# Mutating a minibinder against FAD:protein FMN transferase

The target is FAD:protein FMN transferase from Mycobacteriales.

Target sequence: MKYGVHMSSFVIVVTPAEKELREFTSVDELPARVRADLEALCDEVSERFPEAEAIGETGALCSRPEIDGVGVVIRPEVITRPLVVNAVMRYAASRQLRVTSPELGLVADPRERIDVDVHRRPTMVGAGIADHAVRGRPRGTLPWVTRELLGQLIGKLLIDGDRLELEVDGERCFRFERSGDCLLIQAKDGPDVPVCRRTVPVDAADAAADAGWAWARCDQGWAEFLPRDARTDEVIAPSAGGDPATGGRDSATAA

Starting binder sequence: LKEYVKELMNGMEMHDDVDDLKEILSKLERKYEKYKNVKGKEEIVKAIEILIKAAKELIKRKEQ

The predicted pose of the binder on its target:
């Protein structure tokens, strides 16, 4: 009996975003630029996250990054896992490399991304340890999202006050916040635009993700993805109307 | 050093699995024992203590 043979290890696999390139068996078959980008990834990850035991790099990788087939396999130690994911996503975005995490069942194709600054903030209750590290506004924890990744991040809003915020250009933001059995949504579409607020039940998380995705794409109709009960904000002024004009549409109905 | 400790604390808060946090805590405690009596490593020890405290708090929160 093999005891402890497959400990839970987290793997990040980076491959070419182009499907045809992933069908090769070796990096030697790839265009020279793509091969060089994958090889340089190994070097950059090793330099940023060495195996040295200096504090701050406390056993950063389980093993050196390695090339396997047409991909780079990276095995971060548990404490550096989120940091390595962030660095790899930044690297991949400018080089059109696909990032996968088999353990998470996640595929992140940077060609399908929206560049946003993703901020995660755990609940403030009993969180004194995170006060300095989380409540500041350095840069976002993730540099971009896909629709699928956004859905996963929303699904991790589990405790009252857990927040996920997408920020663009320092002036637009879209926030999800867990409050009991609800997600509170707040959208700020510009410095002179009032905050738009919606409340959805947590079982409508897919709709919330669709709304956030539409918002990130600058779709002014993002609220229409929400359940009907959540599509109407408090009416502040006529300029806030999401309501269609009544009339004309009805052969018995306008709608 | 302080900047990296801040990043590690942020990273720990992204973990959902209590077992992962316990693994982090165990590894930090081992490093603490390694450096606690080493001359000239007082700043590193303080950083490790901060991380240990953070890990313990997160584990407590997740087990509620």
């Amino acid at each position: 009996m093999k005891y402890g043979v497959h400990m839970s290890s987290f793997v990040i696999v980076v491959t070419p975003a182009e499907k045809e390139l992933r069908e090769f068996t070796s990096v030697d078959e790839l265009p020279a630029r793509v091969r060089a980008d994958l090889e340089a990834l190994c070097d950059e990850v090793s330099e940023r996250f060495p195996e040295a035991e200096a504090i701050g790099e406390t056993g950063a990788l389980c093993s050196r990054p390695e090339i396997d087939g047409v991909g780079v396999v990276i095995r971060p130690e548990v404490i550096t896992r989120p940091l390595v994911v962030n660095a790899v996503m930044r690297y991949a975005a400018s080089r059109q490399l696909r990032v996968t995490s088999p353990e998470l069942g996640l595929v992140a194709d940077p060609r399908e991304r929206i560049d946003v600054d993703v901020h995660r903030r755990p609940t403030m209750v009993g969180a004194g340890i995170a006060d300095h590290a989380v409540r500041g506004r350095p840069r976002g924890t993730l540099p971009w999202v896909t629709r699928e990744l956004l859905g996963q991040l929303i699904g991790k809003l589990l405790i009252d006050g857990d927040r996920l915020e997408l920020e663009v250009d320092g002036e637009r933001c879209f926030r999800f916040e867990r409050s009991g059995d609800c997600l509170l949504i707040q959208a700020k579409d510009g410095p002179d635009v009032p905050v738009c607020r919606r409340t959805v039940p947590v079982d409508a998380a897919d709709a919330a993700a669709d709304a956030g995705w539409a918002w990130a794409r600058c779709d002014q109709g993002w609220a229409e993805f929400l359940p009907r009960d959540a599509r109407t904000d408090e009416v502040i002024a006529p300029s806030a109307g999401g309501d269609p004009a009544t009339g004309g549409r009805d052969s018995a109905t306008a709608a | 050093l302080k900047e990296y400790v801040k990043e590690l604390m942020n990273g720990m808060e992204m973990h959902d699995d209590v077992d992962d946090l316990k693994e982090i805590l165990s590894k930090l405690e081992r490093k603490y024992e390694k450096y606690k009596n080493v001359k000239g490593k007082e700043e590193i020890v303080k950083a490790i203590e901060i991380l240990i405290k953070a890990a313990k708090e997160l584990i407590k929160r997740k087990e509620q």

All structures and outcomes here are computed predictions, and none has been measured.

## M12W and K31Q

In the starting design, which serves as the template, M12 rests on target I79 and K31 on target T58. With M12W and K31Q, the complex is predicted to form less readily. The variant has no reliable placement, so contacts cannot explain the loss.

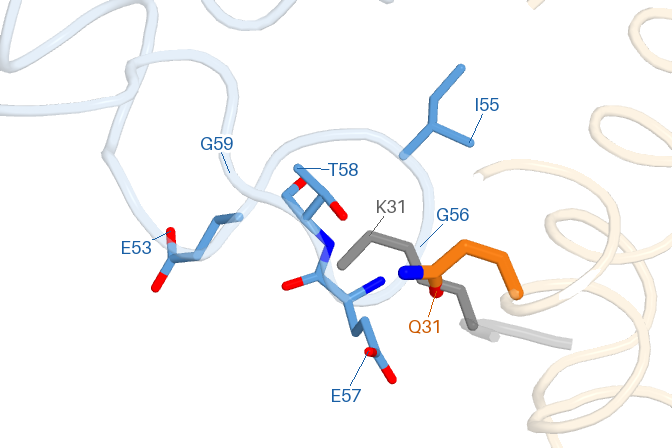
K31Q near target G56, E57 and T58, with the old side chain gray, the new one orange and target residues blue. Only one of the repeated predictions is pictured each time, with dashes for its possible hydrogen bonds; only those that persist from model to model count as bonds in the text.

## E7D, K31Q and R61Y

Binder E7 pairs with target R48 and touches L83, K31 meets target T58, and R61 has no steady partner. Together, the mutations are a large predicted gain, and this variant becomes the template.

In a shifted pose, Y61 lies against target P122, M124 and I159, hydrogen-bonding to the D160–D162 backbone and the D162 side chain. Q31 meets target G56 and bonds to the E57 backbone, while D7 retains target L83. Tyrosine's ring and hydroxyl plausibly suit a patch that mixes nonpolar and polar groups, though its contribution is not isolated.

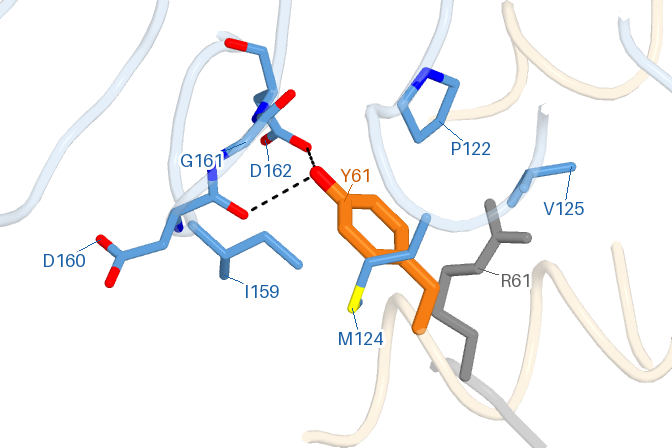
R61Y beside target P122, M124 and I159–D162.

## E13D, Q31L and Y61R

Binder E13 touches target R121 and P122, Q31 meets target G56 and E57, and Y61 occupies the patch around target I159. The mutations are predicted to destabilize the complex greatly.

The binder moves. D13 keeps its partners, but L31 has no steady contact and R61 retains only target I159. Lost hydrogen bonds at binder positions 31 and 61 are a likely cause.

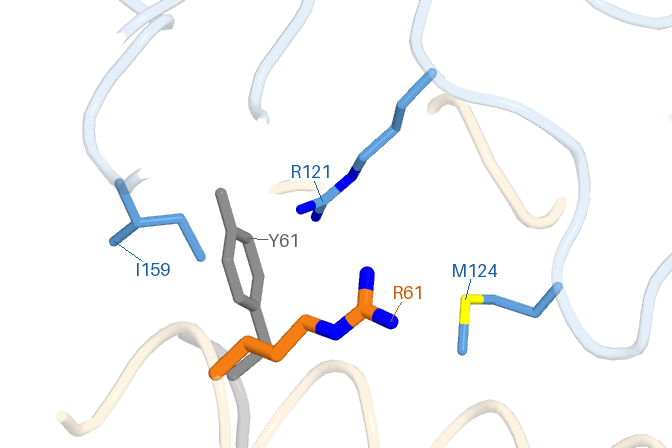
Y61R near target R121, M124 and I159, with the old binder laid onto the new pose.

## N10L and M12W

Binder N10 only grazes target T141, and M12 now lacks a steady contact. Predicted binding after N10L and M12W is better than the template's, and both are carried forward.

L10 settles against target H119, H132 and P138. W12 covers target P82 and hydrogen-bonds to the I79 backbone. Both probably bury surface that was underused. M12W also appeared in the losing first variant, so its value may depend on the residues around it.

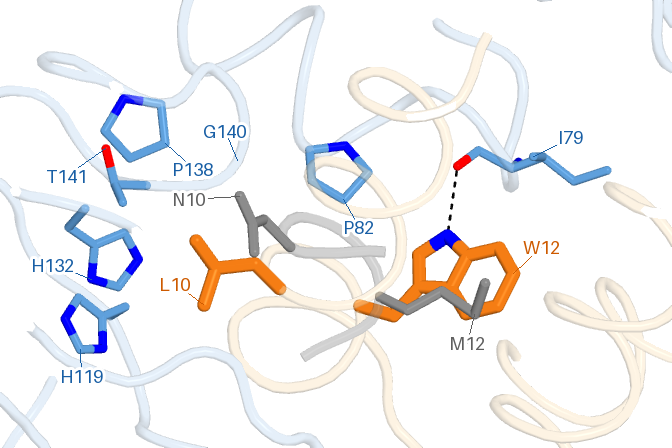
N10L and M12W among target I79, P82, H119, H132 and P138.

## K2E, Y4L and Y35F

Binder Y4 lies against target E51, A52, I55 and L83, whereas K2 and Y35 have no steady partners. Engineered into the template, these mutations sharply loosen predicted binding. No dependable pose emerges. Leucine may cover the tyrosine's site poorly, although the other mutations could affect the binder's charge balance or fold.

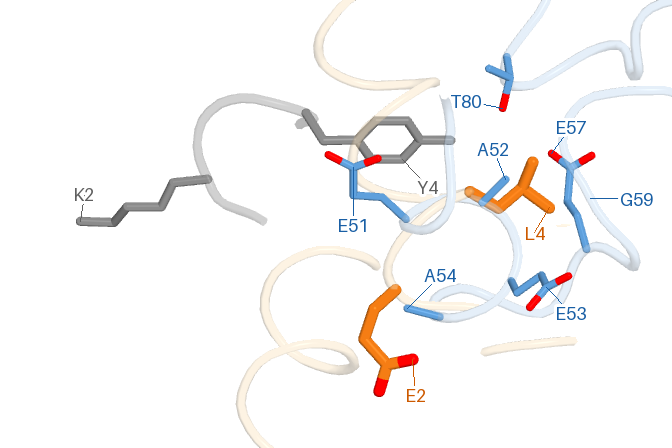
Y4L and K2E near target E51 and A52, with the variant laid onto the template's pose.

## E13K, D16Q and Q31L

Binder E13 touches target P122, D16 forms a salt bridge with target R81, and Q31 meets target I55 and G56. If the binder takes these mutations, its complex is expected to form far less readily. Its position becomes uncertain. Removing two acids and adding a lysine probably suits this arginine-rich surface badly, and Q31L may add to the cost.

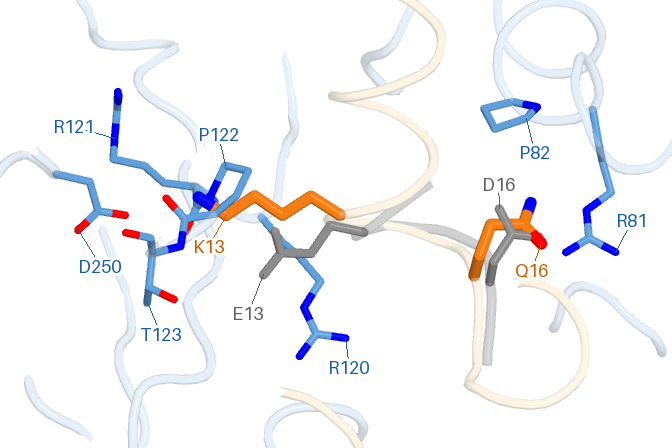
E13K and D16Q near target R81 and R120–P122, with the variant laid onto the template's pose.

## M9K and H15Y

Binder M9 makes no lasting contact, while H15, in the loop after helix 1, touches target P82, V85 and L142. The pair is a predicted gain for binding and joins the template.

Y15 lies along target V78, R81 and P82 and hydrogen-bonds to the V78 backbone. Since K9 also lacks a partner, tyrosine seems the likelier contributor, though the two are not tested apart.

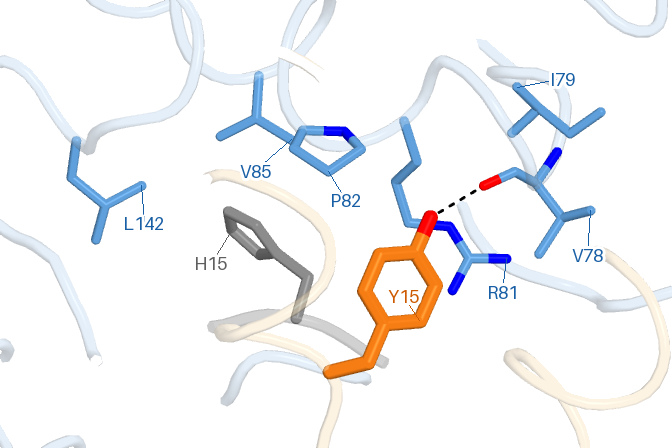
H15Y among target V78, R81, P82, V85 and L142.

## L8F and L10I

On helix 1, L8 contacts target I79 and L83, and L10 contacts target H119, P138, G140 and T141. The computed outcome is a much less stable complex, with no trustworthy pose. Both replacements remain hydrophobic, which suggests that shape matters: phenylalanine is bulkier, and isoleucine branches closer to the backbone.

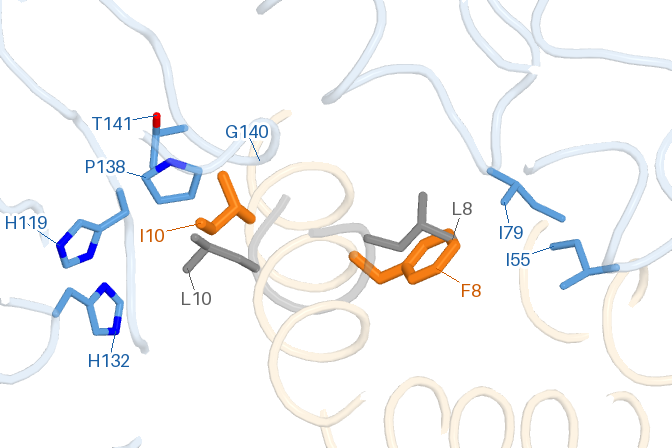
L10I and L8F near target I79, H119 and P138, with the variant laid onto the template's pose.

## Q31I and L51P

Binder Q31 hydrogen-bonds to the backbone of target G56, and L51 brushes target I55. Modelled binding after these mutations is far worse than the template's.

In an altered pose, I31 touches target I55 and P51 has no steady contact. Isoleucine's side chain cannot hydrogen-bond, and proline probably distorts helix 3, so either could be responsible.

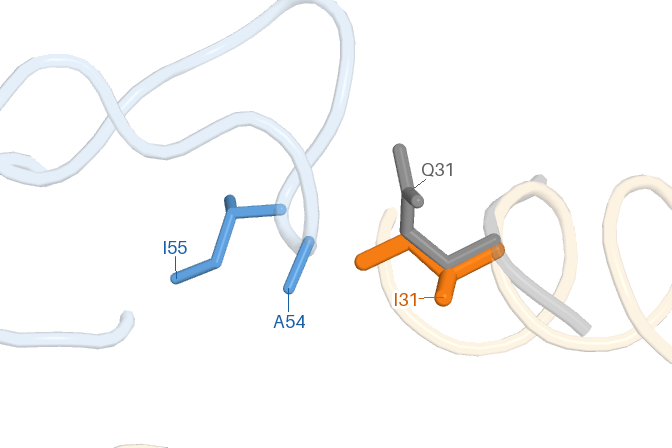
Q31I beside target A54 and I55, with the old binder laid onto the new pose.

## G11K and I44V

Binder G11 lightly touches target P82 and G140, while I44, on helix 3, rests on target A54. Introduced into the template, the mutations greatly weaken predicted binding. The variant cannot be placed with confidence. Lysine may be too long for the space over glycine, and the shorter valine may lose some packing.

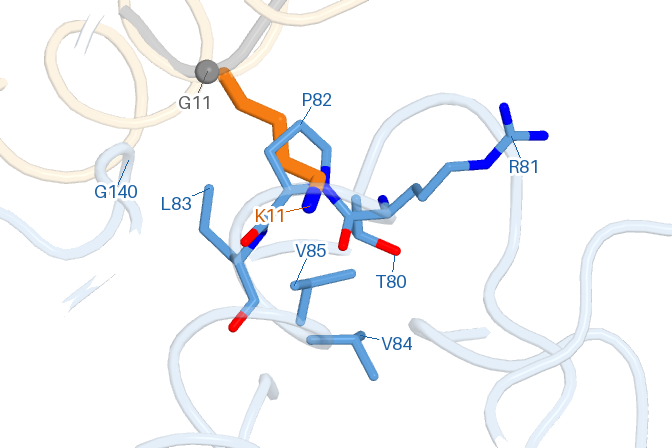
G11K near target P82, L83 and G140, with the variant laid onto the template's pose.

## L10E, D16Q and Q31L

Binder L10 sits between target H119 and the P138–T141 loop, D16 now pairs with target R120 and K156, and Q31 bonds to target G56. With these mutations, the complex is predicted to form much less readily.

As the pose changes, E10 hydrogen-bonds to target H119 and R120, Q16 bonds to target V78 and R81, and L31 merely touches target G56. The new bonds apparently fail to repay the lost salt bridges, leucine packing and glutamine bond.

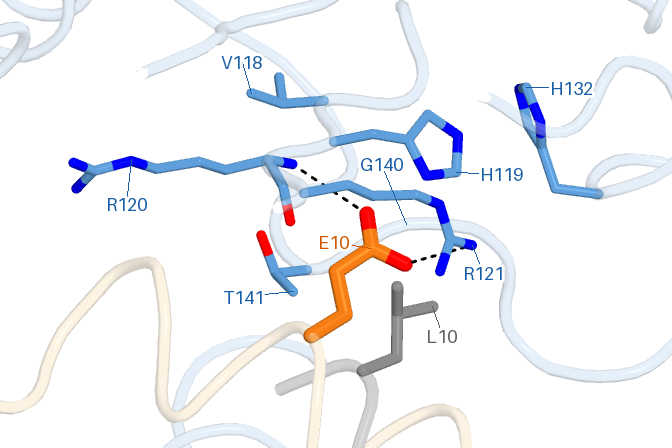
L10E beside target H119, R120 and T141.

## W12L and D20F

Binder W12 engages target I79 and P82, while D20, on helix 2, touches target V78 and pairs with R81. The mutations amount to a heavy predicted loss. No pose is well defined, but neither new side chain can supply its predecessor's hydrogen bond or salt bridge, which may account for the result.

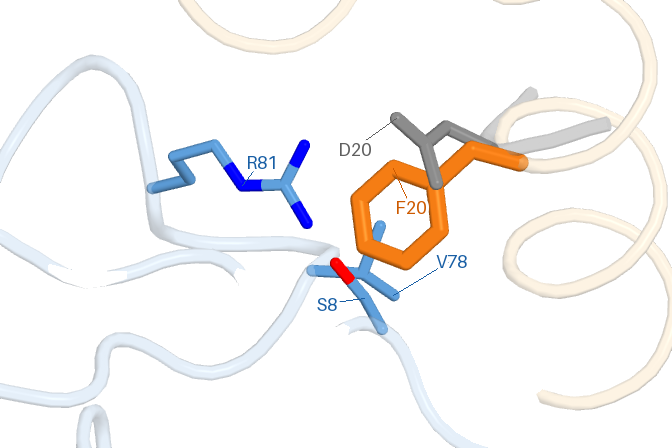
D20F near target V78 and R81, with the variant laid onto the template's pose.

## M14S, D16M and E23M

Binder M14 lies against target H119, R120 and L142, D16 pairs with target R120 and K156, and E23 touches target V78. The predicted outcome is a strongly destabilized complex.

The binder repositions, with S14 bonding to target R120, M16 meeting target R81 and P82, and M23 reaching target Y3 and G4. Losing the bulk of M14 and the charge of D16 probably outweighs these contacts.

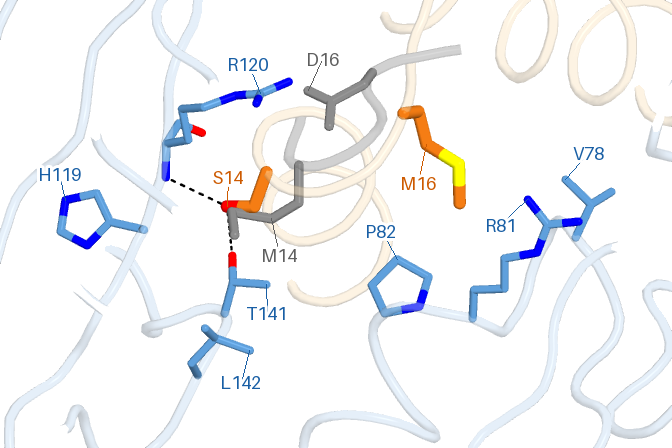
M14S and D16M among target R81, P82, H119 and R120.

## D7E, Y15L and Y61R

Binder D7 touches target L83 and holds R139 through a salt bridge and a backbone hydrogen bond. Y15 bonds to target V78, and Y61 to target D160 and D162. The variant's predicted binding falls far below the template's.

In the displaced binder, E7 only skims target V78 and I79, and L15 and R61 have no steady partners. Losing three attachment points at once likely explains the decline.

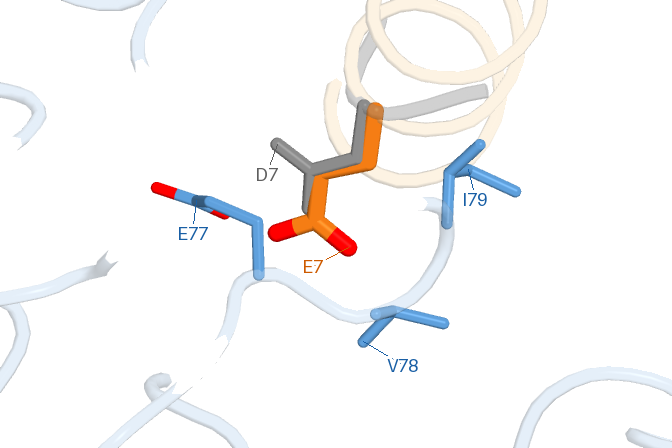
D7E near target E77, V78 and I79, with the old binder laid onto the new pose.

## Y4K, D7Q and Y15E

Binder Y4 lies against target E51, A52, I55 and L83, D7 pairs with target R139, and Y15 lines target V78, R81 and P82. Built into the template, the mutations severely loosen modelled binding. The pose is unresolved. Charged groups probably substitute poorly for packed rings, and glutamine cannot keep the salt bridge.

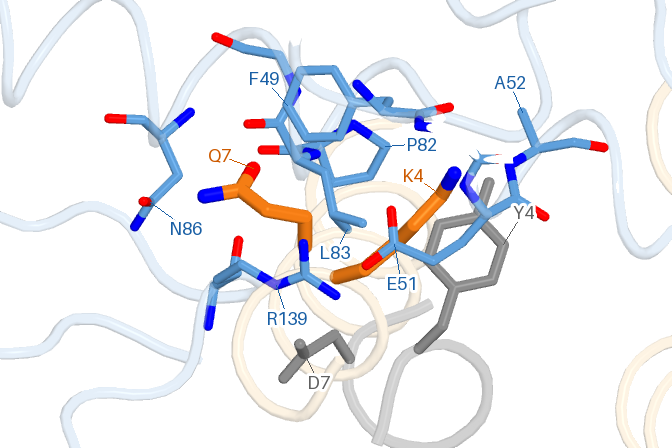
Y4K and D7Q near target E51, L83 and R139, with the variant laid onto the template's pose.

## Y4E and Q31L

Binder Y4 occupies the site bordered by target E51 and I55, and Q31 bonds to target G56. If both are mutated, the complex is expected to form far less readily. No convincing pose results. Glutamate may be repelled by target E51, but every variant containing Q31L fares badly, so the blame cannot be assigned.

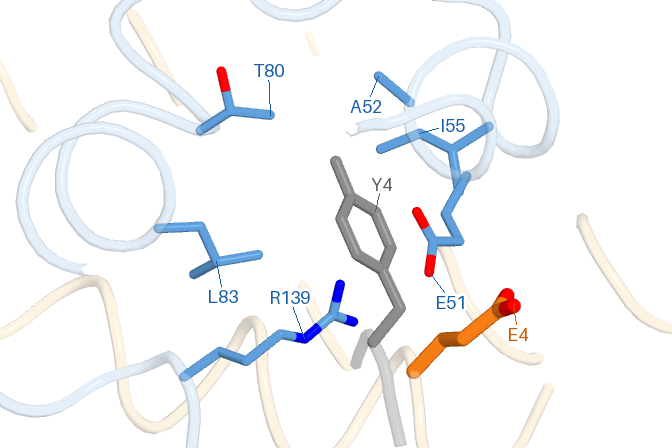
Y4E near target E51, A52, I55 and L83, with the variant laid onto the template's pose.

## G11A and Y15I

Binder G11 grazes target P82 and G140, and Y15 contacts target V78, R81 and P82. The pair makes little difference to predicted binding, and the template is retained.

A11 fits against target P82, L83 and G140, while I15 keeps only target P82. Added alanine packing may offset the lost tyrosine contacts, or neither change may matter much.

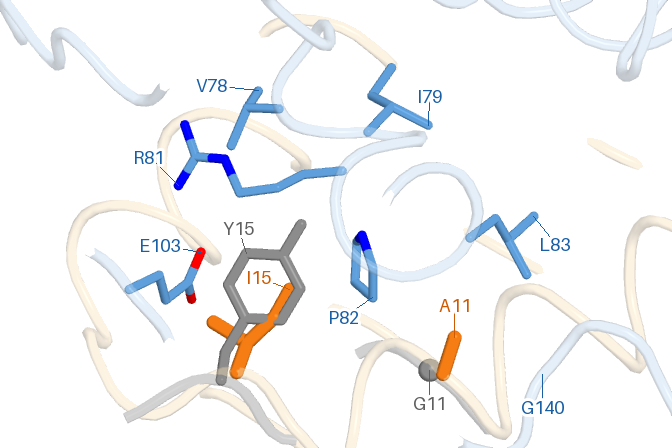
Y15I and G11A among target V78, P82, L83 and G140.

## D7E, Y15L and D16F

Binder D7 pairs with target R139, Y15 bonds to target V78, and D16 pairs with target R120 and K156. The mutations are computed to destabilize the complex severely, leaving no reliable pose. Because position 15 accepted isoleucine alongside G11A, disturbed salt bridges at binder positions 7 and 16 seem the likelier cause.

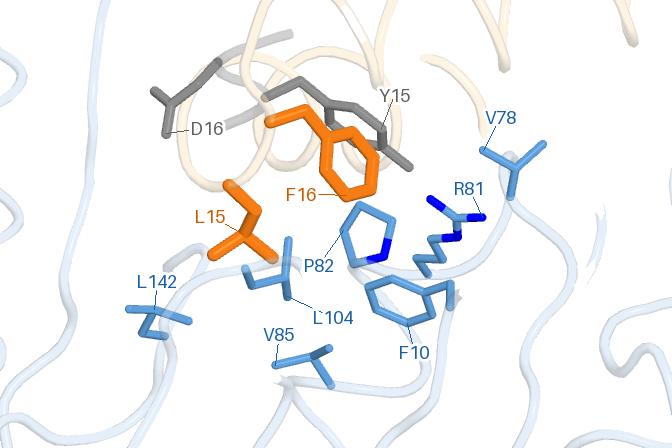
Y15L and D16F near target V78, R81, P82 and L142.

## What the target asks of a binder

The best design carries E7D, M9K, N10L, M12W, H15Y, K31Q and R61Y. It is predicted to bind far better than the starting design, through a confidently modelled interface.

Final binder sequence: LKEYVKDLKLGWEMYDDVDDLKEILSKLERQYEKYKNVKGKEEIVKAIEILIKAAKELIKYKEQ

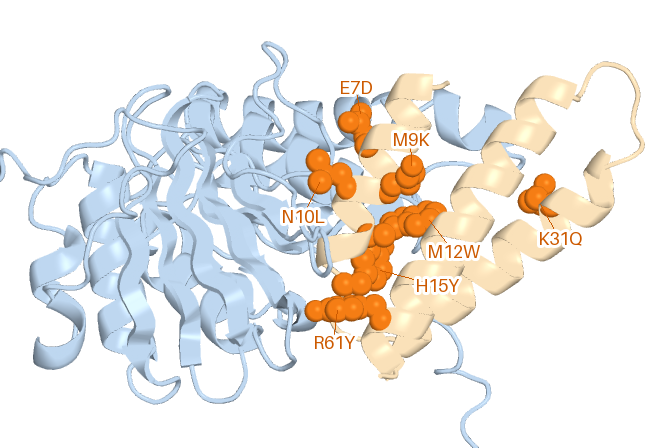
The whole final complex, with the target pale blue, the binder pale orange and side chains that differ from the start as orange spheres.

Every variant combines mutations, so preferences at single positions are inferences. Along helix 1, the predictions favor well-fitted aromatic and nonpolar side chains: Y4 against target I55 and L83, L8 against target I79 and L83, L10 and M14 around target H119, and W12 over target P82. Binder position 11 appears to need a small residue. From the other helices, I24 and L28 cover target I79, while I44 and I48 meet target A54 and I55.

They also favor side chains that both pack and hydrogen-bond to the backbone of target loops. W12 reaches target I79, Q31 target G56, and Y61 target D160 and D162. Y15 does the same at target V78, though it seems more replaceable. Acids complement the target's basic residues, with D7 at target R139, D16 at target R120 and K156, and D20 at target R81.

The predictions disfavor variants that remove these acids, put charges at packed positions 4, 10 or 15, crowd position 11, replace Q31 with an aliphatic residue, return position 61 to arginine, or place proline in helix 3. Even conservative exchanges, such as L8F with L10I, can be costly to predicted binding.